# Substitutions in a minibinder against a Methylopila DUF2199 protein

The target was the DUF2199 domain-containing protein from Methylopila.

Target sequence: MRELTSDRGRAMALYRWACACCGEAHDELPTCWGSPSPFDLLPEGERERRAIFNRDTGILDDNTFFVRGGIYIPIHGMDEPLAWDVWVSLSEESWNAMAETWDDPDRHETTGPFFGWLQSSLPYAEETRGLKTRVHIQPPGQIPWIEVEPTAHPLAVEQEFGVTVERVAEIAARFLAH

Starting minibinder sequence: MSLEEKIREFLKERLDEEDFRNLFNAVKLIFEKYLDKDKERLRKLVENFLKQDGLPIEEFWEAVGNV

Here is the predicted structure of the unmutated complex.
Amino acid sequence: MRELTSDRGRAMALYRWACACCGEAHDELPTCWGSPSPFDLLPEGERERRAIFNRDTGILDDNTFFVRGGIYIPIHGMDEPLAWDVWVSLSEESWNAMAETWDDPDRHETTGPFFGWLQSSLPYAEETRGLKTRVHIQPPGQIPWIEVEPTAHPLAVEQEFGVTVERVAEIAARFLAH
Amino acid sequence: MSLEEKIREFLKERLDEEDFRNLFNAVKLIFEKYLDKDKERLRKLVENFLKQDGLPIEEFWEAVGNV
């Protein structure tokens, strides 16, 4: 089992670990986790009335603009990062610039980085929604990578300094328990 | 054929069920909000969402009619 899947599947590291949830040993460690979109969190009838969206972008109430992106956190001793698949809000001007260049082959050289606010609630002791970010546009076919402002918030600390593999296994055990 | 029916037919031919529902609703809302108010904004938004799903923009306008 040497294969690692992209986040269309799931990113996995070749690492043997014991799951605290089930007590069983595993030979692969999940390193990438998704989160609900702002649109998934709306009541069913409200979504259809209030949201204009697709897989990667959207607009809520004509005044809040979103893009899906990835937060990548180094894992000490591993090539693969811990990755959070998240949603970030942008100004209308930034969102329009991103959308208008969506299929430009050199967009990553000409567009961004943009200021944005993290809108995904991730499993940290302090709330992650509202954290300030920079949104770095990537080549076509790749979602933006998201840089969290370096504050004392645990997510920001983890992104700046990395995490242990034990921390990543703790996250995996927590999600697999659900 | 009505405008809504033209949009539905174009998208349904080219998308799976989930992508169709989302994009059809999005395009409908864009037309409802901007057709009589800001045709430039309407065109830009529709084209931005079409290109994100890899849909042919020129063919879309040919099928539903330019604004």
């Amino acid at each position: 089992m040497r294969e690692l899947t992209s986040d269309r599947g799931r990113a996995m590291a070749l690492y043997r670990w014991a799951c605290a949830c089930c007590g069983e040993a595993h030979d692969e460690l999940p390193t990438c986790w998704g989160s609900p979109s702002p649109f998934d969190l709306l009541p069913e009838g409200e979504r259809e009335r209030r949201a204009i969206f697709n897989r990667d972008t959207g607009i809520l109430d004509d005044n809040t603009f979103f893009v899906r992106g990835g937060i990548y956190i180094p894992i000490h001793g591993m090539d693969e990062p811990l990755a959070w698949d998240v949603w970030v809000s942008l100004s209308e001007e930034s969102w329009n610039a991103m959308a208008e260049t969506w299929d430009d082959p050199d967009r990553h050289e000409t567009t961004g980085p943009f200021f944005g606010w993290l809108q995904s609630s991730l499993p940290y002791a302090e709330e992650t929604r509202g954290l300030k970010t920079r949104v770095h546009i990537q080549p076509p076919g790749q979602i933006p990578w998201i840089e969290v402002e370096p504050t004392a918030h645990p997510l920001a600390v983890e992104q700046e300094f990395g995490v242990t593999v034990e921390r990543v296994a703790e996250i995996a055990a927590r999600f697999l328990a659900h | 054929m009505s405008l809504e029916e033209k949009i539905r037919e174009f998208l349904k031919e080219r998308l799976d069920e989930e992508d169709f529902r989302n994009l059809f609703n999005a395009v409908k809302l864009i037309f409802e909000k901007y057709l009589d108010k800001d045709k430039e904004r309407l065109r830009k938004l529709v084209e931005n969402f079409l290109k994100q799903d890899g849909l042919p923009i020129e063919e879309f306008w040919e099928a539903v009619g330019n604004v």

All structures and binding outcomes described here were predicted computationally, and none was measured.

## Round 1: N25D

The substitution N25D, in helix 2 of the binder, ranked lower than the starting design. Asn25 had rested against the target's Glu48, whereas Asp25 made no lasting contact. The two side chains are similar in size, so repulsion between the new carboxylate and the glutamate was a likely cause.

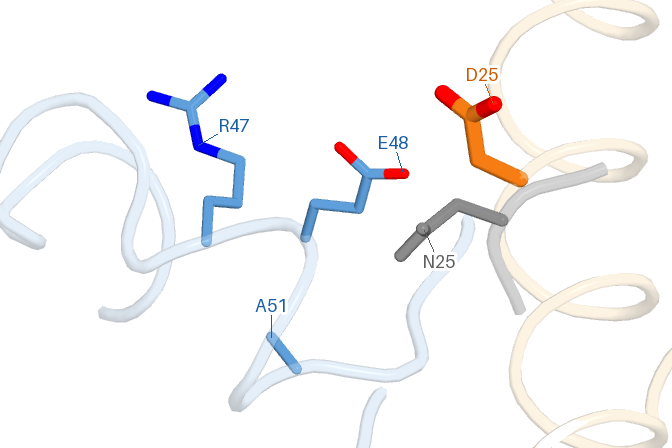
N25D, with the old side chain in gray, the new one in orange, and target residues Arg47, Glu48 and Ala51 in blue. Dashes in these pictures mark polar contacts in a single prediction; the description keeps to bonds found in a majority of the models.

## Round 2: K51H

In helix 3, K51H was predicted to weaken binding. Lys51 had lain against the target's Trp102 and Asp103. His51 kept Trp102, adding a backbone hydrogen bond to it, and reached the target's Ala99 but left Asp103. Removing a positive charge beside that aspartate may have outweighed new contacts elsewhere with the target's Arg55 and Asn96.

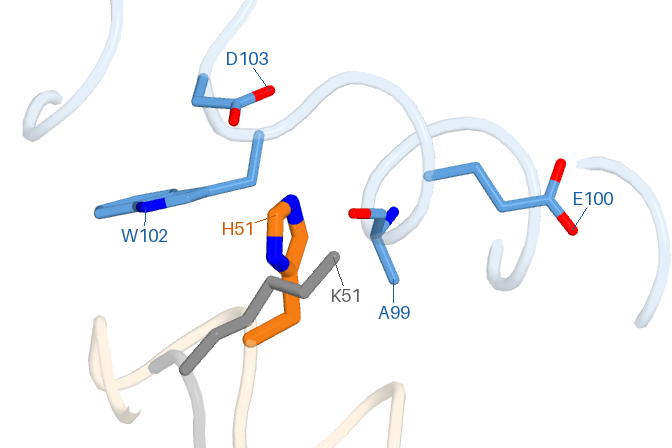
K51H beside target residues Ala99, Glu100, Trp102 and Asp103.

## Round 3: L45Y/F49L

The helix 3 pair L45Y/F49L ranked far lower than the starting design. Phe49 had been seated against the target's Ile52, Phe53, Asn54 and Trp95, while Leu45 grazed its Ile59 and Trp95. The variant could not be placed reliably on the target, leaving no new contacts to interpret. Crowding at position 45 or loss of the ring at 49 could have spoiled the fit to this largely hydrophobic patch, but the two were not tested separately.

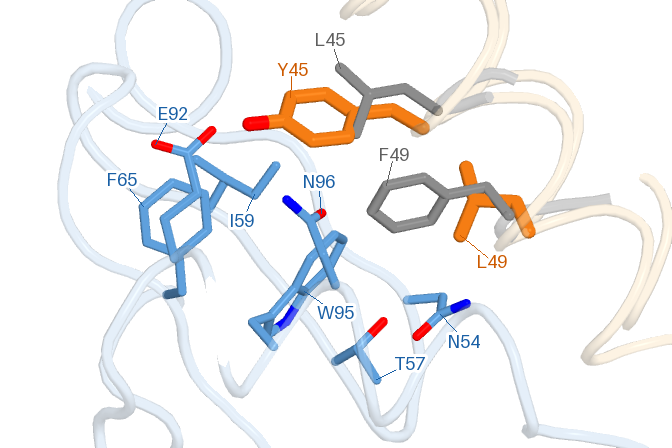
L45Y/F49L with target residues including Asn54, Ile59, Phe65 and Trp95.

## Round 4: N22F

Predicted affinity was essentially unchanged by N22F in helix 2, and the starting design remained the current lead. Asn22 had touched the target's Phe53, and Phe22 covered its Asn54 as well. The binder's Leu45 settled onto the target's Ile59 and Trp95, while binder residues Ala26 and Lys51 lost the target's Ile52 and Trp102, respectively. These gains and losses may have cancelled out.

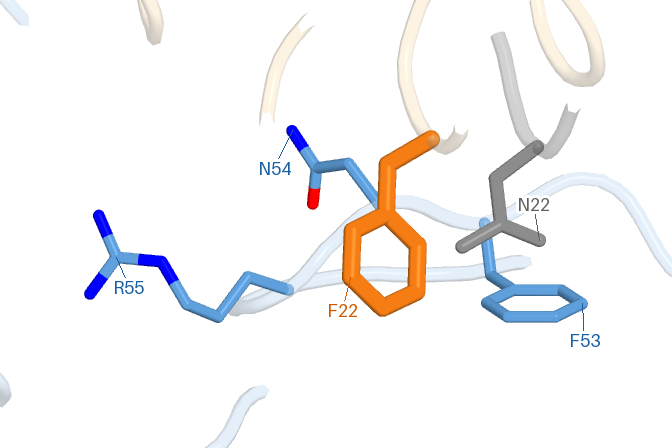
N22F near target residues Phe53, Asn54 and Arg55.

## Round 5: L29D

L29D, also in helix 2, was predicted to be harmful. Leu29 had packed against the target's Ile52, but Asp29 only brushed that residue and the adjacent Ala51. The binder's Ala26 lost its hold on the same isoleucine. A short, charged side chain was probably a poor partner for this nonpolar surface.

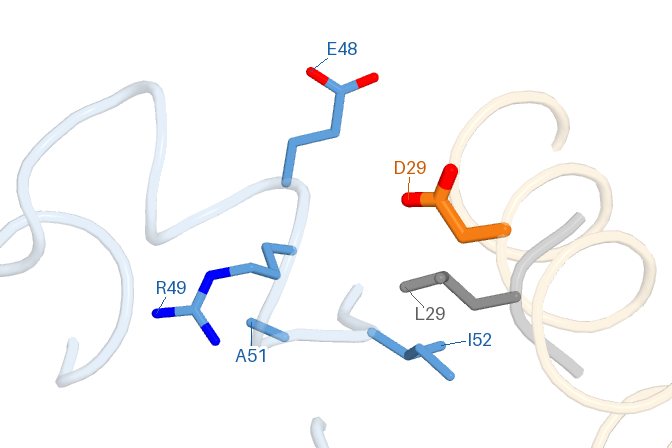
L29D with target residues Glu48, Arg49, Ala51 and Ile52.

## Round 6: Q52L

Q52L in helix 3 was predicted to strengthen binding, and the variant became the current lead. Gln52 had hydrogen-bonded to the target's Asn54 and Thr57 and leaned on Thr57 and Trp102. Leu52 gave up those bonds, nestled among the target's Thr57, Trp95, Ala99 and Trp102, and made a backbone hydrogen bond to Trp102. A site lined by two tryptophans appeared to suit a hydrophobic side chain better than an amide. Elsewhere, the binder's Asp16 and Asp19 gained salt bridges to the target's Arg55.

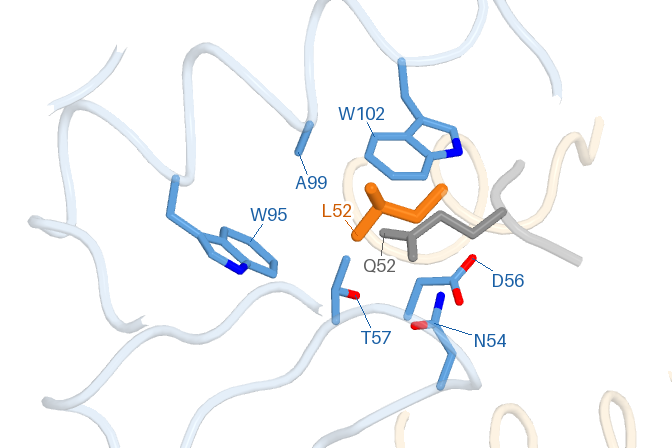
Q52L among target residues Asn54, Thr57, Trp95, Ala99 and Trp102.

## Round 7: D19Q

Adding D19Q in helix 2 lowered predicted affinity relative to the Q52L lead. Asp19 had formed a salt bridge with the target's Arg55, and neutral Gln19 found no stable partner. The binder's Asp16 also lost its bridge to that arginine, and its Asn22 came away from the target's Phe53. The result suggested that negative charge near Arg55 was useful.

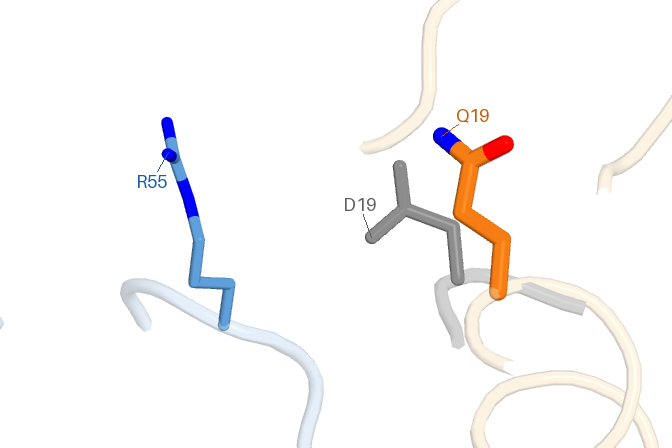
D19Q and target residue Arg55.

## Round 8: N48F

With N48F in helix 3, the design ranked far higher, making N48F/Q52L the current lead. Asn48 had hydrogen-bonded to the target's Asn96 and touched its Ala99. Phe48 lay against the target's Thr57, Trp95, Ala99 and Trp102, the same group that leucine had reached in round 6. Burying a large aromatic ring between the tryptophans probably more than repaid the lost hydrogen bond.

The target's Asn96 also found a new hydrogen-bond partner in the binder's Arg41. Among other shifts, binder residues Asn25 and Leu29 gained contacts with the target's Glu48 and Arg49, respectively, while the binder's Asp16 lost its salt bridge.

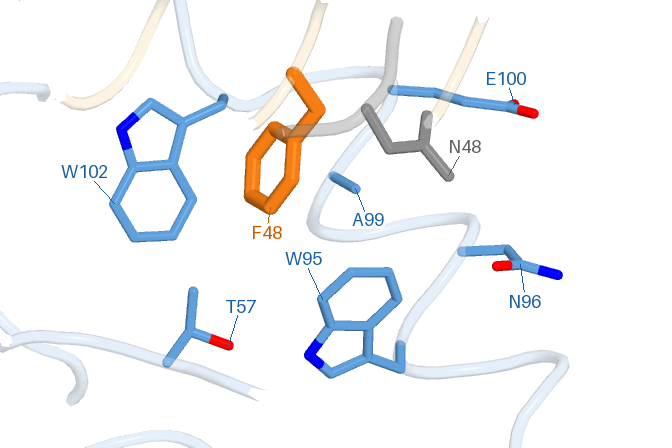
N48F among target residues Thr57, Trp95, Asn96, Ala99 and Trp102.

## Round 9: D53Y

The helix 3 substitution D53Y ranked lower than the current lead. Asp53 had made no persistent contact, and Tyr53 reached the target's Asn54. However, the binder's Asn22 and Phe49 parted from the target's Phe53 and Trp95, respectively, and the binder's Lys51 lost a salt bridge to the target's Asp103. Accommodating the ring seemed to cost more than its new contact returned.

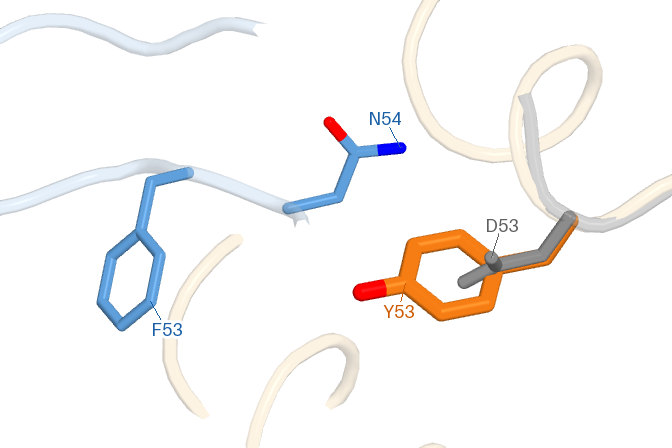
D53Y beside target residues Phe53 and Asn54.

## Round 10: N22E/D53Y

N22E/D53Y, spanning helices 2 and 3, was predicted to be helpful, and both substitutions joined N48F/Q52L in the current lead. Where Asn22 had touched the target's Phe53, Glu22 lay along its Asn54 and Arg55, forming a salt bridge with the arginine and a hydrogen bond to its backbone. Tyr53 now hydrogen-bonded to the target's Asn54 as well as resting on it. The binder's Leu29 gained the target's Ala51, although binder residues Asn25 and Ala26 lost contacts.

Because D53Y alone had ranked lower, Glu22 made the difference in this background, plausibly by anchoring Arg55. N22E was not tested without the tyrosine.

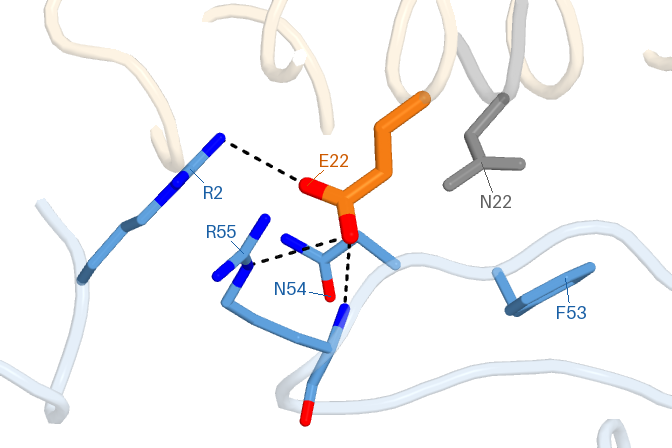
N22E with target residues Arg2, Phe53, Asn54 and Arg55.

## Round 11: K51Y

K51Y in helix 3 was predicted to weaken binding sharply. In the current lead, Lys51 only skimmed the target's Asp103, whereas Tyr51 pressed against both Asp103 and Trp102. Elsewhere, the binder's Leu29 lost the target's Arg49. Removal of the positive charge may have mattered, as in round 2, but the contacts did not explain the size of the drop.

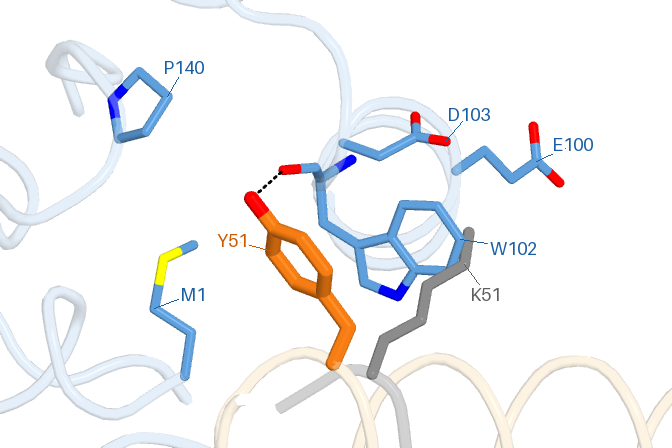
K51Y near target residues Glu100, Trp102 and Asp103.

## Round 12: L52N

Predicted affinity was lower with L52N in helix 3. Like Leu52, Asn52 sat against the target's Trp102, and it added hydrogen bonds to that residue and to the target's Asn54. The binder's Tyr53, however, lost its own bond to Asn54. Leucine had now outranked both amides tried here, suggesting that polar bonds at this site did not repay the cost of shedding water.

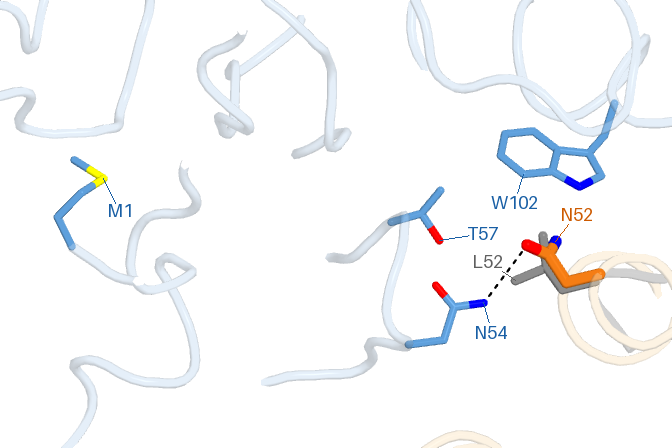
L52N with target residues Met1, Asn54, Thr57 and Trp102.

## Round 13: Y53L

Y53L, at the next position in helix 3, ranked far lower than the current lead. The packing and hydrogen bond between Tyr53 and the target's Asn54 disappeared, and Leu53 held no consistent contact. The binder's Glu22 also stopped packing against the target's Arg55. Together with rounds 9 and 10, this suggested that Glu22 and Tyr53 supported each other on adjacent target residues.

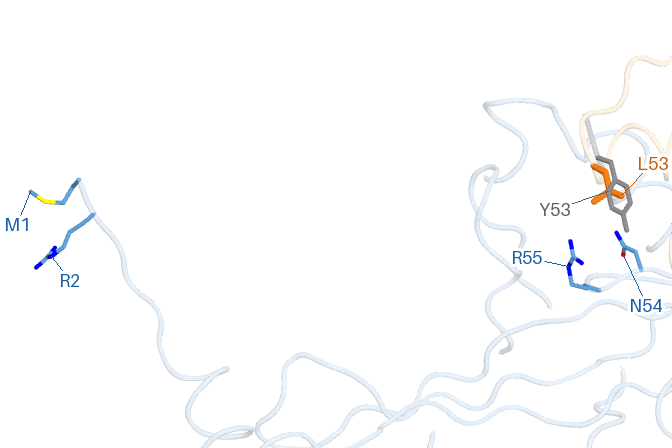
Y53L beside target residues Met1, Arg2, Asn54 and Arg55.

## Round 14: E22Y/Y53E

E22Y/Y53E, which exchanged the two side chains between helices 2 and 3, was predicted to be harmful. Tyr22 lay against the target's Phe53 and Arg55 but lacked the salt bridge and hydrogen bond that Glu22 had made. Glu53 kept a hydrogen bond to the target's Asn54 without the tyrosine's packing. The placement of charge and ring therefore seemed to matter, although neither substitution could be blamed individually.

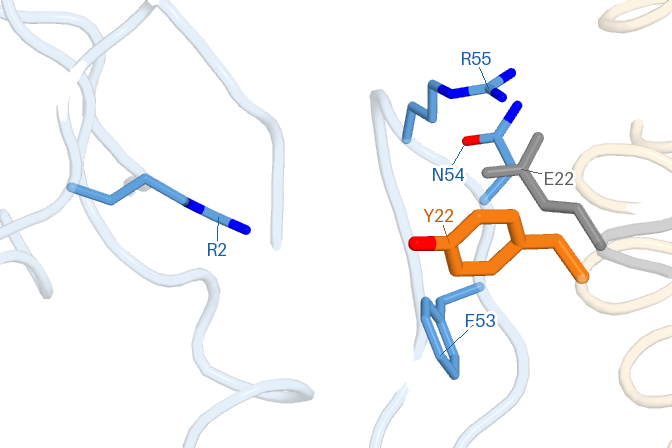
E22Y with target residues Arg2, Phe53, Asn54 and Arg55.

## Round 15: K51H

Made this time in helix 3 of the current lead, K51H gave a much lower predicted affinity. His51 hydrogen-bonded to and rested on the target's Asp103, which Lys51 had only lightly touched, so the contacts did not account for the result. Every replacement tried here exchanged a flexible cation for a largely neutral ring. Longer-range attraction to the target's Glu100 and Asp103 was one possible reason that lysine ranked higher.

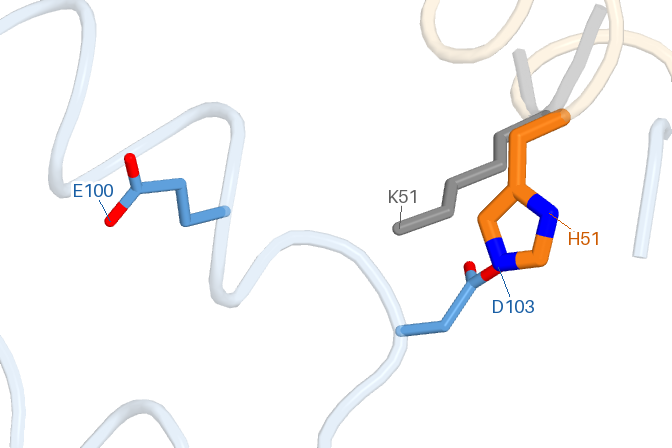
K51H near target residues Glu100 and Asp103.

## The design carrying N22E/N48F/Q52L/D53Y

The best design overall was the lead established in round 10. It ranked far higher than the starting design, and its interface was predicted with confidence.

Final minibinder sequence: MSLEEKIREFLKERLDEEDFRELFNAVKLIFEKYLDKDKERLRKLVEFFLKLYGLPIEEFWEAVGNV

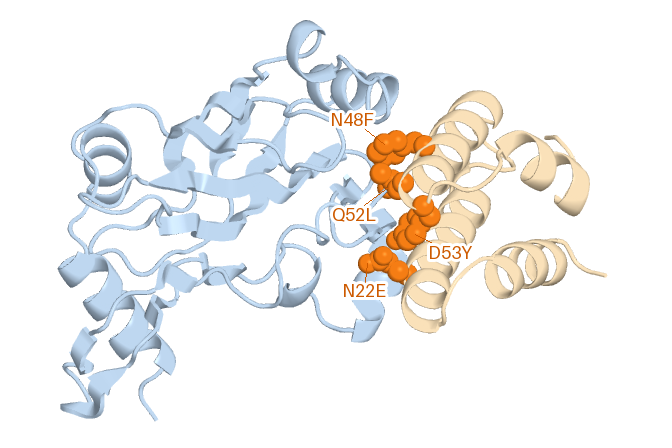
The whole final complex, with the target in pale blue, the binder in pale orange, and the side chains changed by N22E/N48F/Q52L/D53Y as orange spheres.

## What the predictions favored

The predictions favored a hydrophobic face on the binder's helix 3. Phenylalanine at 48, set against the target's Thr57, Trp95, Ala99 and Trp102, gave the largest gain, and leucine was preferred to an amide at 52. Alongside them, the binder's Leu45 covered the target's Ile59 and Trp95, and Phe49 covered the target's Ile52, Phe53 and Asn54. From helix 2, Leu29 and Ile30 also met that isoleucine.

Around this core, the predictions favored complementary polar groups, notably binder Glu22 paired with Tyr53 at the target's Arg55 and Asn54. Aspartate at binder position 19 and lysine at 51 outranked their replacements. The binder's Lys33 and Tyr34 engaged the target's Asp62, and Arg41 formed a salt bridge with the target's Glu92, although these positions were never varied.

The binder changes predicted to be worth avoiding were aspartate at 25 or 29, glutamine at 19, a ring at 51, an amide at 52, and the L45Y/F49L pair. Tyrosine at 53 was favored only together with glutamate at 22, and replacing it with leucine or swapping the two lowered predicted affinity.